Engineer: The binder covers a surface of strands and loops, with a helix at one edge, on a PPC domain-containing protein from Bacillaceae.

The target sequence: MSVRVNYGVGSFGRVISARILMGTDIVEGIEAVCEENGIESATIVSCIGSFLKSSFVYLVPDETAKINVRFSEIIEKEGPLEFIQGSGVVCKRDGIYETHFHGSMSDQWGCVSGGHLIKGGSPVITADVVLAEVQGVQHFRRLDEETGHVQFYPLEEGLKSPRQINK

The starting design, a 64-residue minibinder: MRFEHLSEELYDHIRRLARAVQRDGSLEARRALRRESFALRRDYPDDPDAEDVARYIVRVLASI

Backbone model:
């Protein structure tokens, strides 16, 4: 069993505290704040609130797929939903924001669900978001041949490829 | 490629939307694709061709 990691070393820059207002998609709101402030790489430190509705996917087994998984169908949950926790990494793919964002939520019966949130499918009632800018590492997303999927590609400033651990 | 159970018009519409998402980051095209995914499941339950198209839509929207 080996330890395999691609990484970059950087630091935090600015902190943004934002309230996403009613009707705004959570991912679109986060990316709009980043774009307005020239932030292309960030981490979502805290993200909570409530949704009018939400759309997400999750992984299911699929032995016919290259890495033995595929995404589920898109699940749409009608609101109101308690947005318990959101986590994400603000990235770009080919110059377009493409944030990797997961969320969990409770429905009106207290059932918890969630997964990979689909951009445009999760308008909030409100959300409180704290973002931290990442400096010295560019957060790209690129096709990864090993998995066959678009994956995180953290490129440290001044390097031609991520640092590697392979032991 | 032609699907046996879906019209060429529907397939072409979905591909045009996918290109708008991939080339331009079009938020309207993303919303339209999500609607088409639900319509495929509603209108063609248990249809393998519709399932393949829906999986394609998910790959576009989830960026994988």
């Amino acid at each position: 069993m080996s330890v395999r990691v691609n990484y970059g070393v950087g630091s935090f820059g600015r902190v943004i505290s934002a309230r996403i207002l009613m009707g705004t998609d959570i991912v679109e709101g986060i990316e709009a704040v980043c774009e307005e402030n020239g932030i292309e790489s960030a981490t979502i430190v805290s993200c909570i609130g409530s949704f009018l509705k939400s759309s997400f996917v999750y992984l299911v087994p699929d032995e016919t797929a290259k890495i033995n998984v595929r995404f589920s169908e898109i699940i749409e949950k009608e609101g109101p939903l308690e947005f318990i926790q959101g986590s994400g990494v603000v990235c770009k793919r080919d110059g377009i924001y493409e944030t990797h964002f997961h969320g969990s939520m409770s429905d009106q019966w207290g059932c918890v669900s969630g997964g990979h949130l689909i951009k445009g499918g999760s308008p909030v009632i409100t959300a409180d978001v704290v973002l931290a800018e990442v400096q010295g590492v560019q957060h790209f997303r690129r096709l990864d041949e090993e998995t066959g999927h678009v994956q995180f590609y953290p490129l440290e400033e001044g390097l031609k490829s991520p640092r590697q651990i392979n032991k | 490629m032609r699907f046996e159970h879906l019209s060429e018009e529907l397939y072409d519409h979905i591909r045009r939307l996918a290109r708008a998402v991939q080339r331009d980051g079009s938020l309207e095209a993303r919303r339209a694709l999500r609607r088409e995914s639900f319509a495929l499941r509603r209108d063609y339950p248990d249809d393998p061709d519709a399932e393949d198209v829906a999986r394609y839509i998910v790959r576009v929207l989830a960026s994988i």

How does it sit there?

Analyst: Its second and third helices and its C-terminal tail lie across a mix of hydrophobic and charged side chains. All the complexes here are models, and every binding outcome is a prediction drawn from them.

Engineer: What does Arg55→Pro do? This arginine in the binder's third helix forms a salt bridge with target Asp62 and rests against the like-charged Arg70.

Analyst: It is predicted to weaken binding, and the model cannot place the binder with confidence. Proline removes the charge and has no backbone NH to donate, so it probably disturbs the helix too.

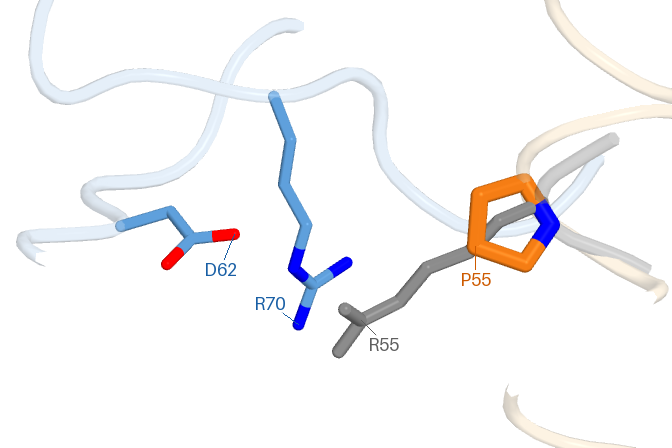
Arg55→Pro overlaid on the earlier pose near target Asp62 and Arg70, with the old side chain gray, the new one orange and target residues blue. The close-ups each come from a single predicted structure, whose polar contacts are dashed; the text follows the consensus of the predictions, so the two can differ.

Engineer: And Arg34→Leu, in the second helix? The arginine pairs with target Glu76 and touches Gly121, with the positive Lys53 close by.

Analyst: This is expected to enhance affinity, and the design becomes the incumbent, the one that further substitutions build on and are compared with. Leucine packs against target Ser55 and Ile74. Hydrophobic contact and relief from Lys53's repulsion seem to outweigh the lost salt bridge.

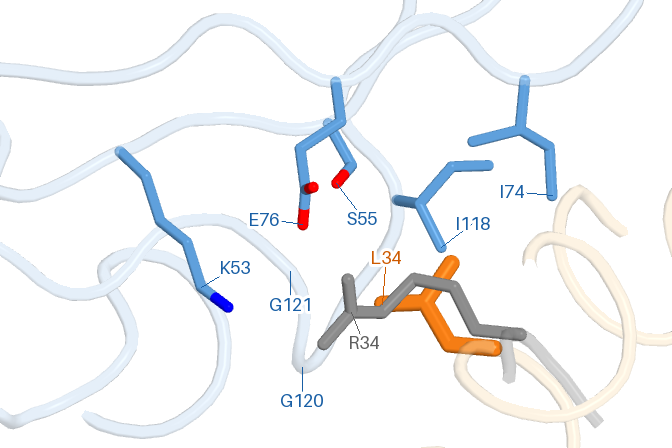
Arg34→Leu among target Lys53, Ser55, Ile74, Glu76 and Ile118.

Engineer: What about Ile64→Gln? The binder's terminal isoleucine lies against target Phe71, His100, His116 and His149, and its backbone hydrogen-bonds to His149.

Analyst: The predicted effect is positive, so Gln64 is carried forward. Yet it only grazes target His116, Arg141 and Val150, so the contacts don't explain the gain. A polar side chain may simply suit the chain's end.

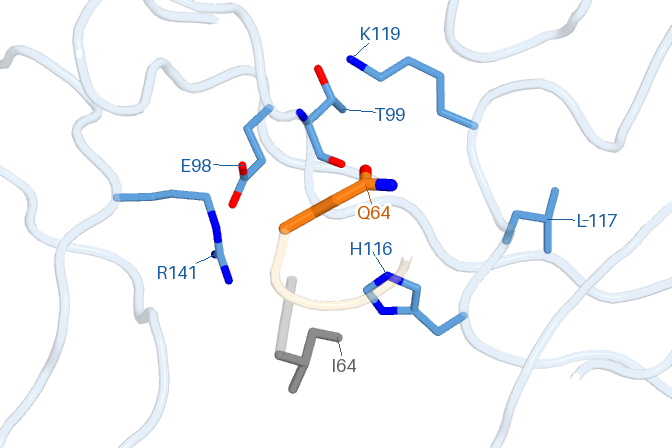
Ile64→Gln, with the old binder overlaid on the new pose, near target Glu98, His116 and Arg141.

Engineer: Suppose Phe38→Asp and Gln64→His come together. Phe38, in the second helix, covers target Ile74 and Glu76, while Gln64 makes those light contacts.

Analyst: The pair is predicted to impair binding severely, and no reliable pose emerges. Aspartate would put a negative charge near Glu76, and histidine a ring in the tail, but this design cannot separate their effects.

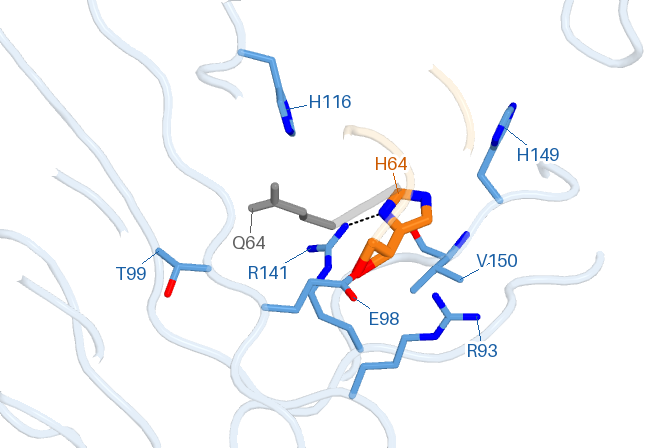
Gln64→His, one of the paired substitutions, near target Glu98, His116, Arg141, His149 and Val150.

Engineer: How does Phe38→Leu fare, replacing that same ring over Ile74 and Glu76?

Analyst: Predicted binding is about the same, and the incumbent keeps Phe38. Leucine still meets target Glu76, though no longer Ile74. An aliphatic side chain apparently serves here about as well as an aromatic one.

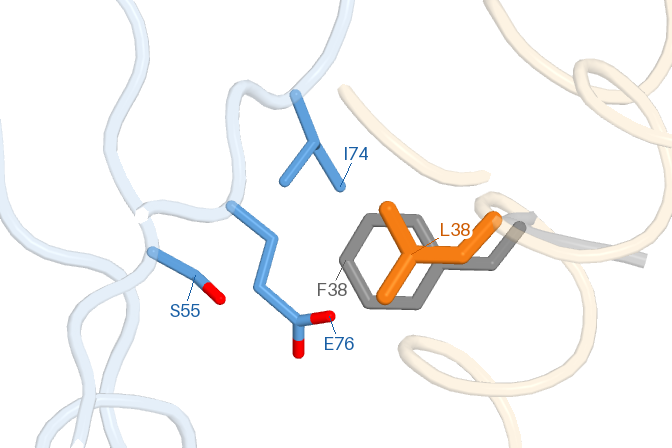
Phe38→Leu beside target Ser55, Ile74 and Glu76.

Engineer: Gly25 is in the loop between the binder's first two helices and just brushes target Ile96. What happens with Gly25→Val?

Analyst: Affinity is expected to fall sharply, and the binder's placement becomes uncertain. So faint a contact hardly accounts for that. More likely, the turn needs backbone angles that glycine adopts easily and branched valine resists.

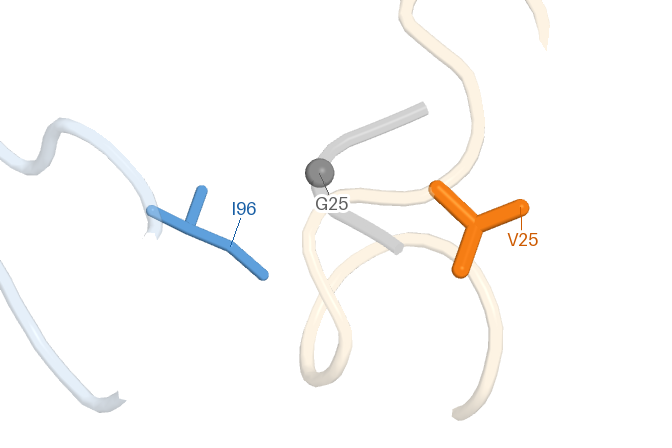
Gly25→Val overlaid on the earlier pose near target Ile96.

Engineer: And Leu61→Val? That leucine in the third helix sits against target Ile118.

Analyst: It is predicted to weaken binding greatly, again without a dependable pose. Valine is hydrophobic too, but shorter and less comfortable in a helix, so it may fail to reach Ile118 or unsettle the helix end.

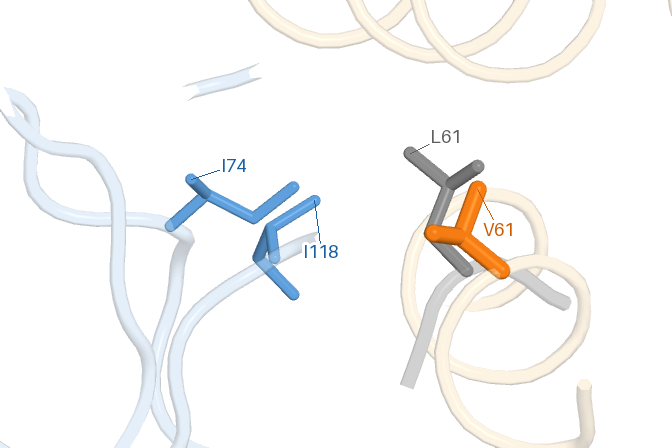
Leu61→Val overlaid on the earlier pose near target Ile74 and Ile118.

Engineer: What of Ser37→His? The serine, in the second helix, makes only glancing contact with target Ile74.

Analyst: This is predicted to improve binding, and His37 joins the incumbent. It packs against target Glu73 and Ile74 and hydrogen-bonds to the Ile74 backbone, while binder Arg41 gives up its own bond there. The ring probably helps by covering surface that serine cannot reach while still satisfying the backbone.

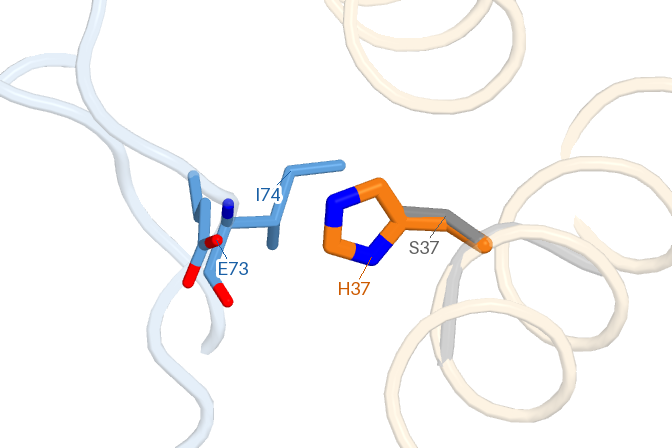
Ser37→His beside target Glu73 and Ile74.

Engineer: Arg30, on the same helix, lies along target Lys119 despite their like charges, and hydrogen-bonds to its backbone. What does Arg30→Leu give?

Analyst: The predicted effect is strongly negative, with no trustworthy pose. Leucine removes the repulsion but cannot make that hydrogen bond, which suggests that arginine's polar tip matters more than the nearby charge.

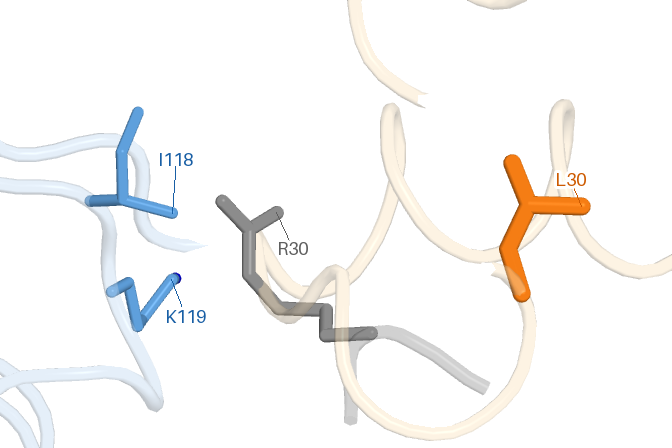
Arg30→Leu overlaid on the earlier pose near target Ile118 and Lys119.

Engineer: How about Ala62→Ile, where the end of the third helix meets target Phe71?

Analyst: Expected affinity is essentially unchanged, so Ala62 stays. Isoleucine keeps the Phe71 contact and also reaches target His116. There seems to be room for bulk, but little reward for it.

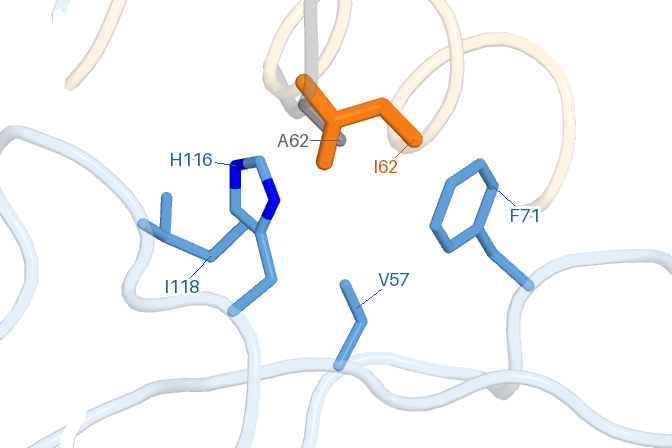
Ala62→Ile among target Val57, Phe71, His116 and Ile118.

Engineer: And Gln64→Glu? In the incumbent's model, the glutamine now rests on target Phe71 and His149 and hydrogen-bonds to the histidine.

Analyst: The predicted effect is roughly neutral, and Gln64 remains. Glutamate holds on to Phe71 but loses His149, so that hydrogen bond looks dispensable.

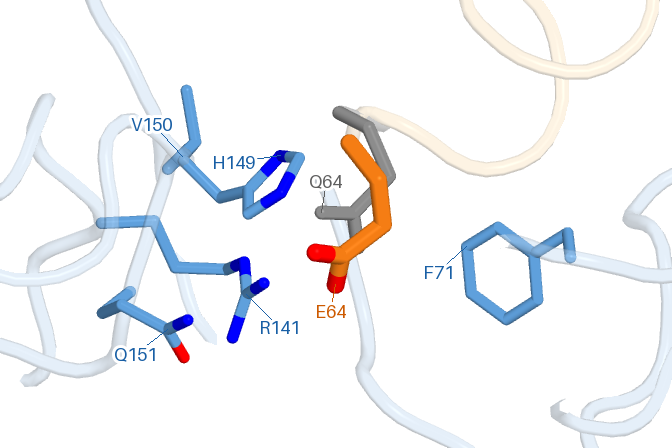
Gln64→Glu near target Phe71, Arg141, His149 and Val150.

Engineer: What does Phe38→Asp do by itself, with the ring still lying over target Ile74 and Glu76?

Analyst: It is expected to reduce affinity. Aspartate loses the packing and sits near the like-charged Glu76, although binder Arg41 regains its bond to the Ile74 backbone. Since leucine is tolerated, the site probably wants uncharged bulk. The predicted loss is smaller than with the earlier pair, hinting that His64 contributes there, but the incumbent has also changed in between.

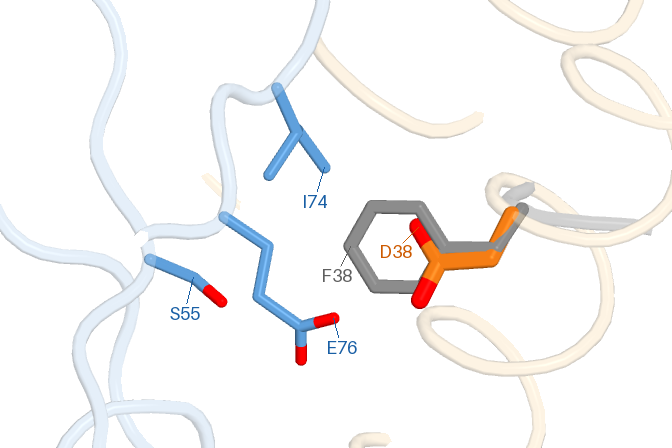
Phe38→Asp beside target Ser55, Ile74 and Glu76.

Engineer: Take Leu27→Lys with Ser63→Gly. Leu27, early in the second helix, touches target Glu28, and Ser63, in the tail, contacts and hydrogen-bonds to target Glu98.

Analyst: Together they are predicted to strengthen binding, and both enter the incumbent. Lys27 still packs against Glu28, and the Gly63 backbone hydrogen-bonds to target Arg93. Binder Arg30 gains a salt bridge with Glu98, and Gln64 a hydrogen bond to the backbone of target Val150. Lysine may suit its acidic neighbor, and glycine may let the tail settle and free Glu98, but neither can be credited alone.

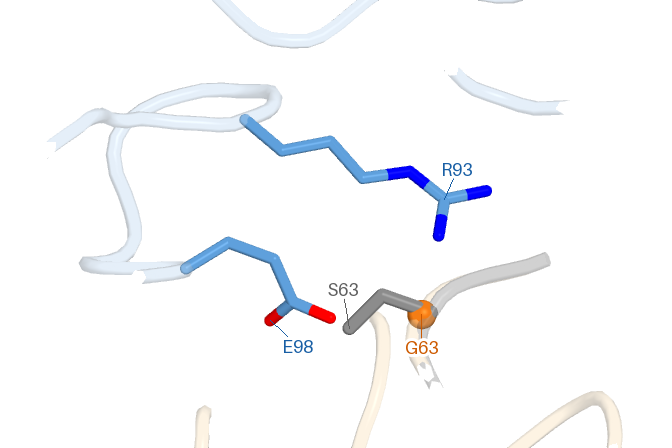
Ser63→Gly, one of the paired substitutions, near target Arg93 and Glu98.

Engineer: What about Arg30→Lys, now that the arginine pairs with target Glu98 as well as lying along Lys119?

Analyst: Binding is predicted to be much weaker. Lysine stays against the like-charged Lys119 but loses the salt bridge. Taken with the leucine result, this suggests a need for arginine's reach and broad hydrogen-bonding group, which charge alone cannot replace.

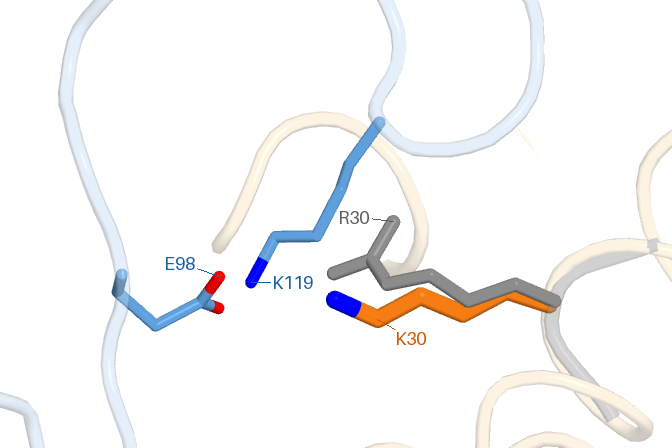
Arg30→Lys near target Glu98 and Lys119.

Engineer: And Arg31→Lys, next door in the binder? That arginine forms a salt bridge with target Glu28.

Analyst: The predicted effect is negative, so Arg31 stays. Lysine finds no stable partner, and the hydrogen bonds from binder His37 and Gln64 to the target backbone vanish too. The arginine may help hold the whole binder in register.

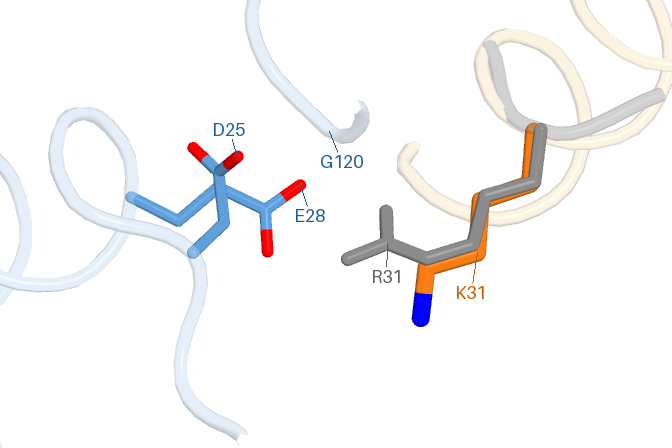
Arg31→Lys near target Asp25, Glu28 and Gly120.

Engineer: How do Arg23→Lys and Asp24→Tyr fare together? Both positions end the binder's first helix and only skim target Ile96.

Analyst: They are expected to leave affinity about where it is, and neither is kept. The new side chains stay just as marginal to Ile96, probably too peripheral to matter much.

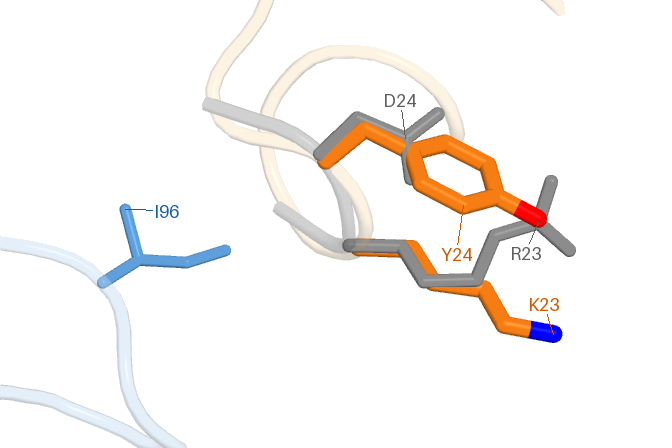
Arg23→Lys and Asp24→Tyr near target Ile96.

Engineer: Which design comes out best overall?

Analyst: The incumbent carrying Leu27→Lys, Arg34→Leu, Ser37→His, Ser63→Gly and Ile64→Gln. It is predicted to bind far more strongly than the starting design, with a confidently modeled interface.

Its sequence: MRFEHLSEELYDHIRRLARAVQRDGSKEARRALLREHFALRRDYPDDPDAEDVARYIVRVLAGQ

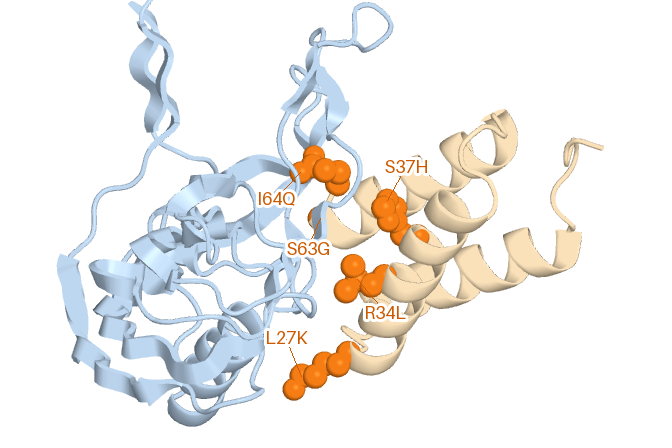
The final complex, with the target pale blue, the binder pale orange and the side chains that differ from the start as orange spheres.

Engineer: So what does this target want from a binder?

Analyst: The predictions favor hydrophobic cover over target Phe71, Ile74 and Ile118. The binder supplies it with leucines at 34 and 61, phenylalanine or leucine at 38, the untested Val58, and alanine or isoleucine at 62. Histidine at 37 adds packing and a hydrogen bond to the Ile74 backbone.

Around that center, they favor arginines at binder positions 30 and 31, facing target Glu98 and Glu28. Lys27 and Gly63 are favored as a pair, and the tail does well ending in glutamine or glutamate near target Phe71.

They argue against lysine in place of either arginine, leucine at 30, arginine at 34, aspartate at 38 and valine at 61. They also favor protecting the binder's own shape, with glycine kept in the turn at 25 and proline kept out of the helix at 55.